# Nanobody variants against a bacterial mRNA interferase

Target, a bacterial mRNA interferase: MNKPNRNPGQSPSPKRGEIYWVNLDPTVGSEIRKTRPCVVVSLTVINERRRTIVVVPLSSAGTPRPPLVIAIPSAGPGRTARIDQIRSVDKARLAKPHGMLDHADLNTVEHALRTVLGL

Starting nanobody, numbered sequentially along the chain: QVQLVESGGGMVQPGGSLRLSCAASGFTLRSDASHWVRRAPGKGPEWVSVIGGFGGSTYYADSVKGRFTISRDNAKNTLYLQMNSLKPEDTALYYCAKYVWSDRDTTEAEAYWGQGTQVTVSS

Every structure and binding outcome described here was predicted by computation rather than measured.

## Phenylalanine 54 to isoleucine, alanine 109 to tryptophan

In the starting nanobody, the initial reference, Phe54 in CDR2 rested on target Ser74, and Ala109 in CDR3 on target Trp21. The predicted affinity of this design came out far behind the reference. It had no reliable pose. Tryptophan may have been too bulky beside Trp21, but the two mutations were not separated.

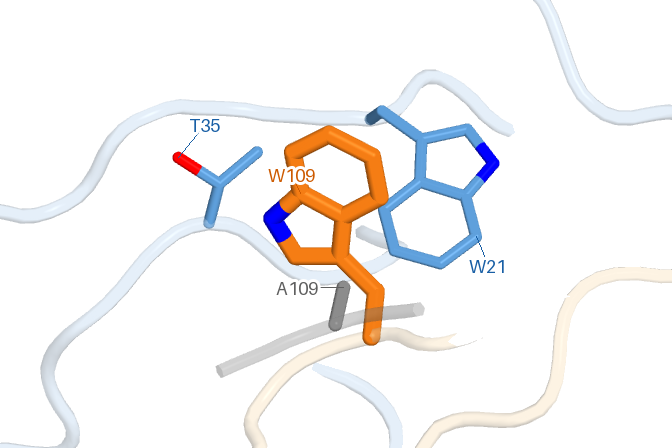
Alanine 109 to tryptophan, with the old side chain in gray, the new one in orange, and target Trp21 and Thr35 in blue. These views use one predicted model apiece and draw its polar contacts as dashes; some don't hold up in repeat predictions, and the text doesn't count them.

## Tryptophan 101 to glutamate, aspartate 105 to tyrosine

In CDR3, Trp101 lay against target Trp21, Pro37, Ser59, Ser60 and Arg79, and its backbone hydrogen-bonded to Ser60. Binder Asp105 formed a salt bridge with target Arg33. Owing to these mutations, the modelled complex weakened greatly, and the binder could not be placed with confidence. A small, charged glutamate probably could not replace the broad ring, though losing the salt bridge may also have mattered.

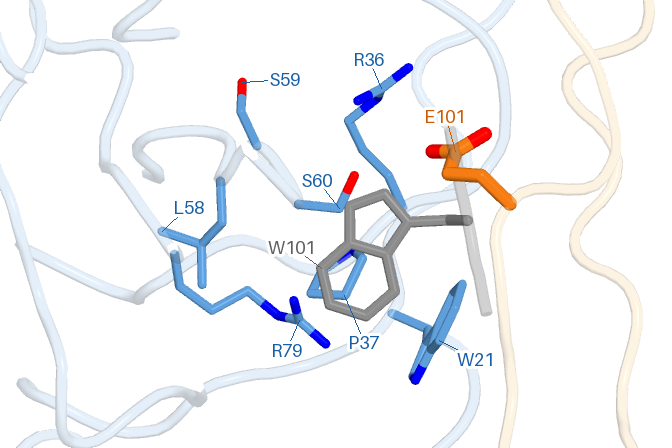
Tryptophan 101 to glutamate, overlaid on the reference pose, near target Trp21, Pro37, Ser60 and Arg79.

## Tryptophan 101 to leucine, threonine 107 to arginine

This design also replaced binder Trp101, with its contacts around target Trp21 and Pro37, along with CDR3 Thr107, which had no lasting contact. The pair weakened predicted affinity for the target, and the pose was uncertain. Leucine is hydrophobic but may have covered too little surface; an effect of the added arginine could not be excluded.

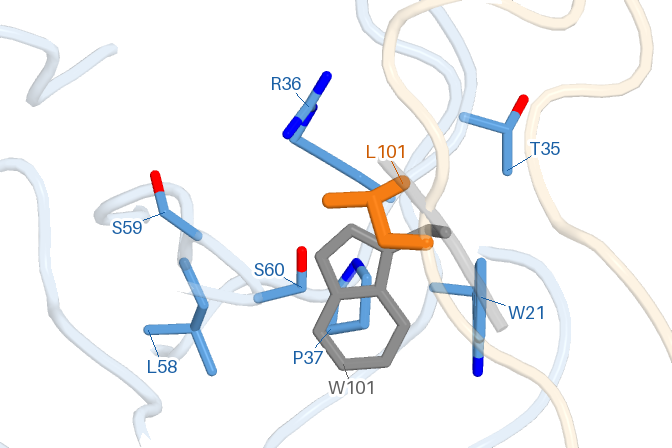
Tryptophan 101 to leucine, overlaid on the reference pose, near target Trp21, Pro37, Leu58 and Ser60.

## Serine 31 to tyrosine

Ser31 in CDR1 sat against target Pro77. Carrying tyrosine there, the modelled complex appeared less stable than the reference. No dependable contacts emerged, but a large ring may have fitted poorly against this target loop.

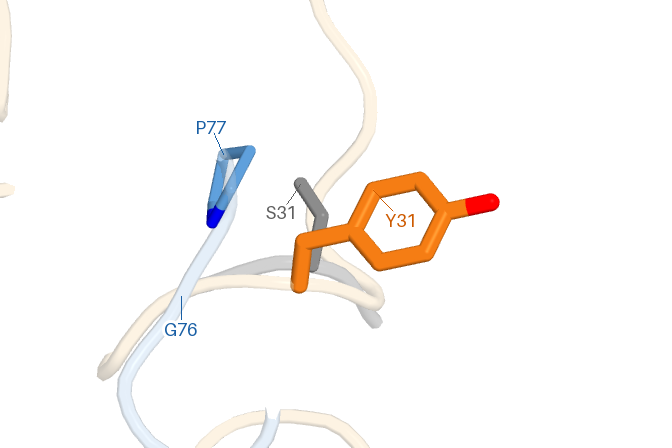
Serine 31 to tyrosine, overlaid on the reference pose, beside target Gly76 and Pro77.

## Alanine 109 to proline

Binder Ala109 touched target Trp21. The proline design's predicted affinity decreased, and its pose was too uncertain for contacts to explain why. Proline restricts the backbone, which may not have suited CDR3 in this particular sequence.

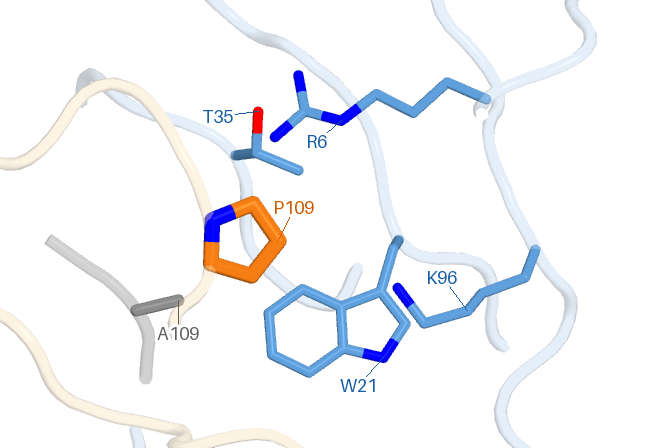
Alanine 109 to proline, with target Arg6, Trp21, Thr35 and Lys96.

## Glycine 55 to serine

Gly55 in CDR2 made no consistent contact with the target. Serine was predicted to make the nanobody bind better, and this design became the reference.

Ser55 lay against target Met100. Binder Trp101 lost its contact with target Trp21 but gained packing and a hydrogen bond with target His98. Binder Ser57 lost its hydrogen bond to the Met100 backbone, and binder Asp103 its contact with target Ser59. The added contacts, perhaps with a less flexible CDR2, apparently outweighed these losses.

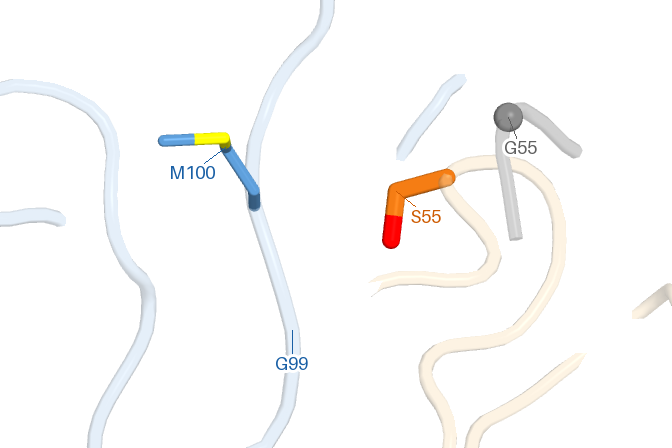
Glycine 55 to serine, beside target Gly99 and Met100.

## Valine 50 to glutamine, serine 57 to tyrosine, tyrosine 59 to isoleucine

In CDR2, Val50 met target Pro97 and His98, while Ser57 only grazed target Gly99 and Met100. Binder Tyr59 covered target Glu18, Pro97 and Gly99, hydrogen-bonding to Glu18 and the Gly99 backbone. Set against the reference, this design's computed affinity came out far behind, with no trustworthy pose. Isoleucine cannot make tyrosine's side-chain hydrogen bonds, and glutamine put a polar group at a packing position. Either could have contributed, as could the bulk at 57.

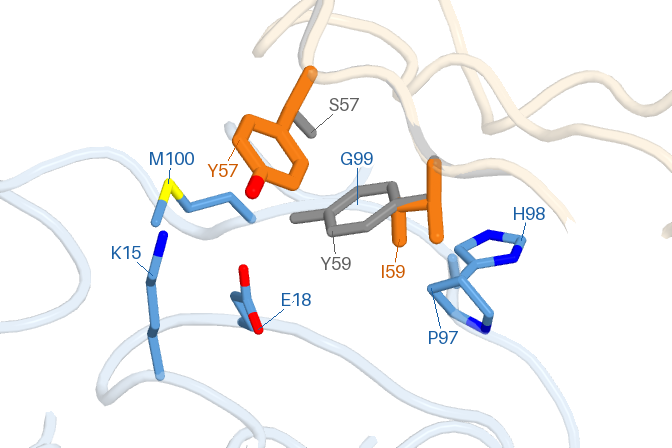
Tyrosine 59 to isoleucine and serine 57 to tyrosine, overlaid on the reference pose, near target Glu18, Pro97, Gly99 and Met100.

## Phenylalanine 54 to leucine, valine 100 to leucine, aspartate 105 to glycine

Binder Phe54 rested on target Ser74. In CDR3, Val100 brushed target Trp21, and Asp105 by now only skimmed target Lys34. With these mutations the predicted complex strengthened, and all three were carried into the new reference.

Leu54 kept the Ser74 contact, Leu100 remained marginal, and Gly105 lightly touched target Arg33, Lys34 and Arg36. Binder Trp101 regained Trp21 and let go of target His98. CDR3 may have settled more comfortably, but the contacts did not clearly explain the gain.

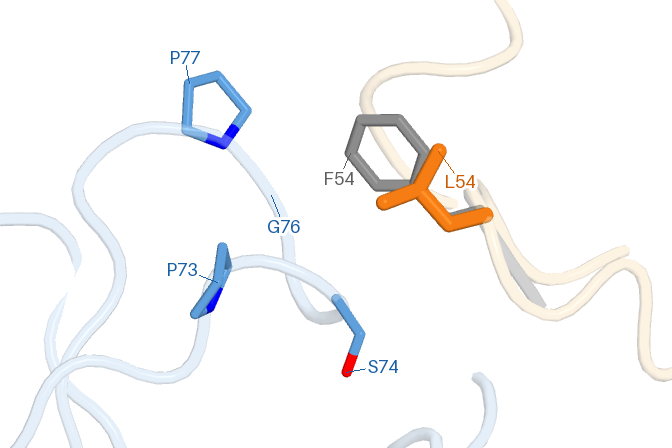
Phenylalanine 54 to leucine, with target Pro73, Ser74, Gly76 and Pro77.

## Leucine 54 to phenylalanine, serine 55 to glycine

Binder Leu54 touched target Ser74, and binder Ser55 touched target Met100. Restoring both starting residues weakened predicted affinity. Phe54 reached target Ser74 and Asp102, and binder Ala109 regained target Trp21, but Gly55 lost Met100. That loss was the likely cause, given the earlier benefit of serine alone.

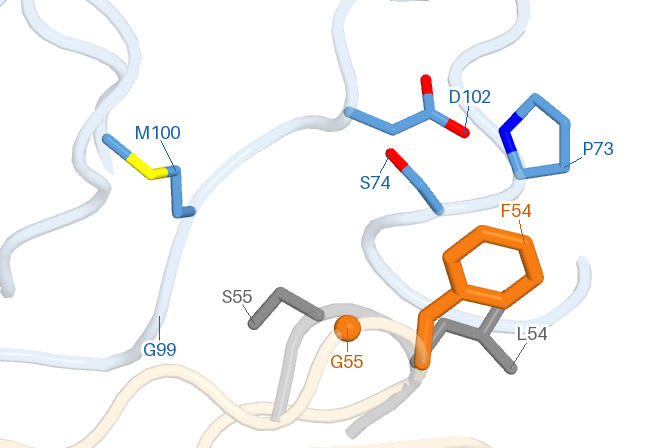
Leucine 54 to phenylalanine and serine 55 to glycine, near target Ser74, Met100 and Asp102.

## Aspartate 32 to alanine, alanine 33 to threonine, histidine 35 to tyrosine

All three CDR1 residues engaged target His98, Ala33 by packing and Asp32 and His35 by hydrogen bonds. Asp32 also formed a salt bridge with target Arg79, and His35 leaned on target Lys96. Carrying these mutations, the modelled complex appeared far less stable than the reference and had no well-defined pose. Lost polar contacts and crowding around His98 were both plausible causes.

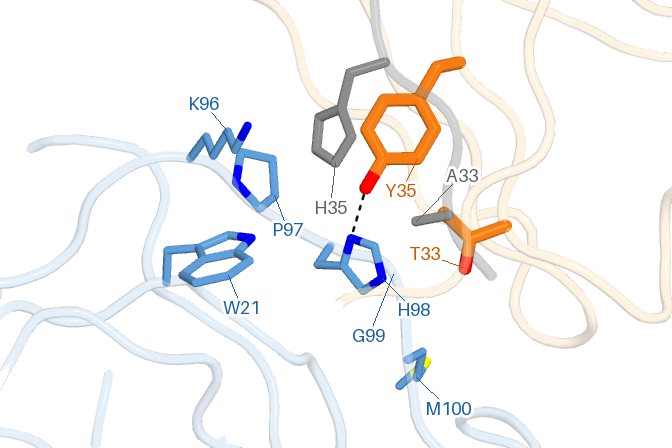
Histidine 35 to tyrosine and alanine 33 to threonine, near target Trp21, Lys96, Pro97 and His98.

## Leucine 54 to phenylalanine

Binder Leu54, against target Ser74, was changed alone. The design's predicted affinity was roughly maintained, and the reference kept leucine. Phe54 touched target Ser74 and Asp102, and binder Trp101 picked up target His98. This near tie pointed to glycine 55 as the cost in the double reversion. It also suggested that the earlier triple mutation owed its gain more to binder position 100, 105 or both.

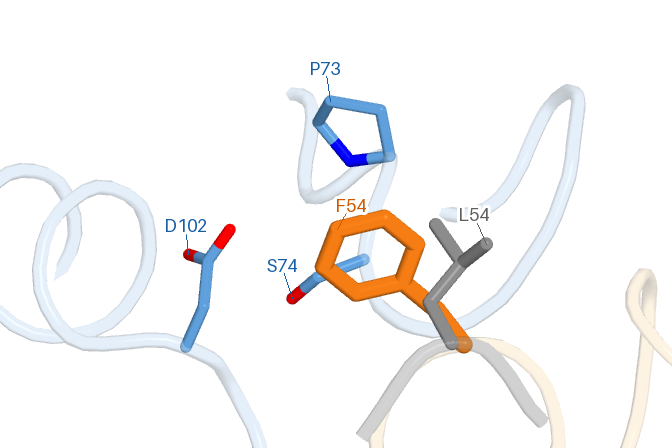
Leucine 54 to phenylalanine, with target Pro73, Ser74 and Asp102.

## Serine 31 to aspartate, alanine 109 to proline

In the reference, Ser31 only brushed target Ala75, Gly76 and Pro77, and binder Ala109 had no persistent contact. Together the mutations were predicted to make the nanobody bind better, and this design became the reference.

Asp31 settled against Pro77, and Pro109 against target Trp21 and Thr35, so added packing may explain the gain. Proline alone had been unfavorable in the starting sequence. Either the intervening mutations helped accommodate it, or Asp31 compensated for it.

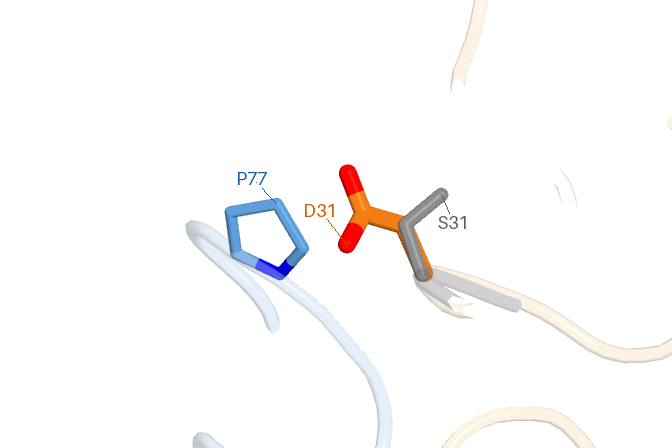
Serine 31 to aspartate, beside target Pro77.

## Alanine 33 to glutamine, tyrosine 59 to alanine

Binder Ala33 sat against target His98. Binder Tyr59 covered target Glu18, Pro97 and Gly99 and hydrogen-bonded to Glu18. The design's predicted affinity came out far behind the reference, and its placement was unreliable. Removing the tyrosine ring probably cost packing, while glutamine may have crowded His98.

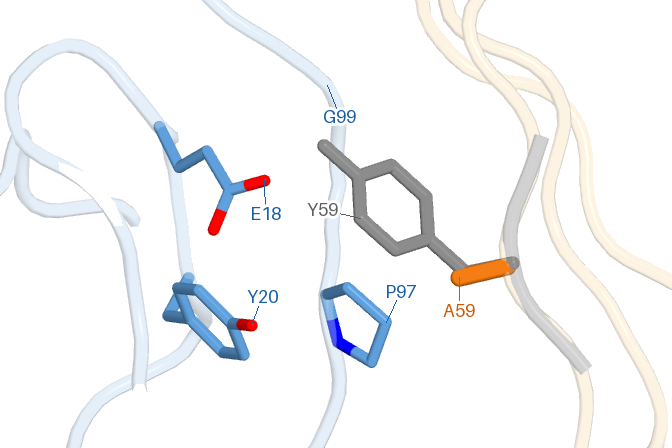
Tyrosine 59 to alanine, overlaid on the reference pose, with target Glu18, Tyr20, Pro97 and Gly99.

## Histidine 35 to lysine

His35 in CDR1 lay against target Lys96 and His98 and hydrogen-bonded to the latter. Owing to this single mutation, the computed complex weakened sharply, leaving no credible pose. Lysine probably brought a positive charge too near Lys96. It also lacks histidine's compact hydrogen-bonding ring, which the earlier tyrosine may likewise have failed to replace.

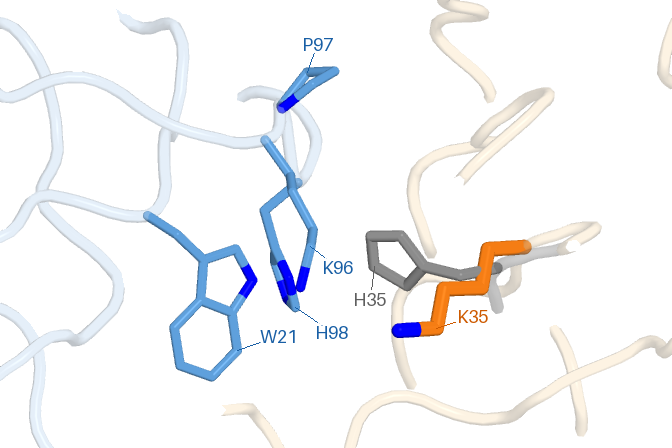
Histidine 35 to lysine, with target Trp21, Lys96, Pro97 and His98.

## Alanine 33 to glycine, tryptophan 101 to phenylalanine

Binder Ala33 touched target His98, and binder Trp101 lay among target Trp21, Pro37, Leu58, Ser59, Ser60 and Arg79. The mutations left predicted affinity about as it was and were not kept.

The Gly33 backbone hydrogen-bonded to His98. Phe101 retained most of tryptophan's partners, exchanged Ser59 for His98, and made a backbone hydrogen bond to Ser60. Alongside the glutamate and leucine designs, this suggested that an aromatic ring was the important feature at 101.

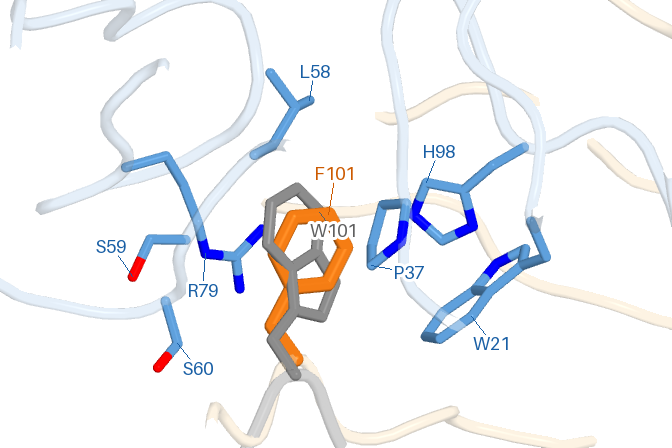
Tryptophan 101 to phenylalanine, near target Trp21, Pro37, Leu58, Ser60, Arg79 and His98.

## The resulting design and the target's preferences

The best design was the one that added Asp31 and Pro109 to the retained Leu54, Ser55, Leu100 and Gly105. It was predicted to bind far better than the starting nanobody, with a confidently modelled interface.

Its sequence: QVQLVESGGGMVQPGGSLRLSCAASGFTLRDDASHWVRRAPGKGPEWVSVIGGLSGSTYYADSVKGRFTISRDNAKNTLYLQMNSLKPEDTALYYCAKYLWSDRGTTEPEAYWGQGTQVTVSS

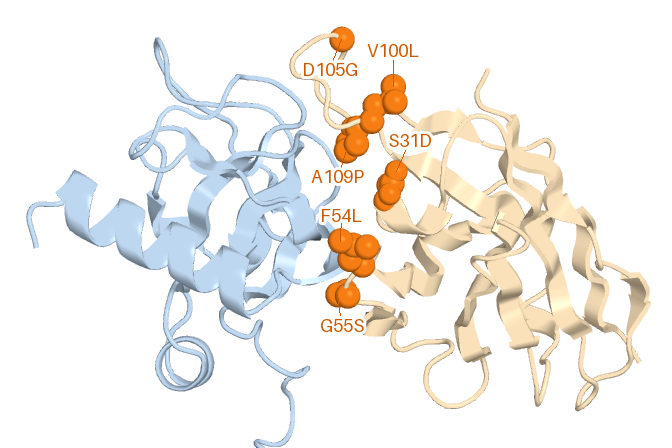
The whole final complex, with the target in pale blue, the binder in pale orange and the side chains that differ from the start as orange spheres.

The predictions favored two aromatic anchors on the binder: tryptophan or phenylalanine at 101, against the target surface around Trp21 and Pro37, and Tyr59, lying on target Pro97 and Gly99 and hydrogen-bonding to target Glu18. Along the target strand from Lys96 to Met100, they favored binder His35, a small residue at 33 and serine over glycine at 55. Binder Trp47 and Val50 added packing there, and binder Asp32 paired with target Arg79. Binder position 54 accepted leucine or phenylalanine, while Asp31 with Pro109, and Leu100 with Gly105, were supported only in combination.

The clearest things to avoid in the binder were lysine at 35 and tyrosine at 31. With less certainty, because these mutations came in groups, the predictions also disfavored losing the ring at 59 or 101, enlarging residue 33, and placing tryptophan at 109.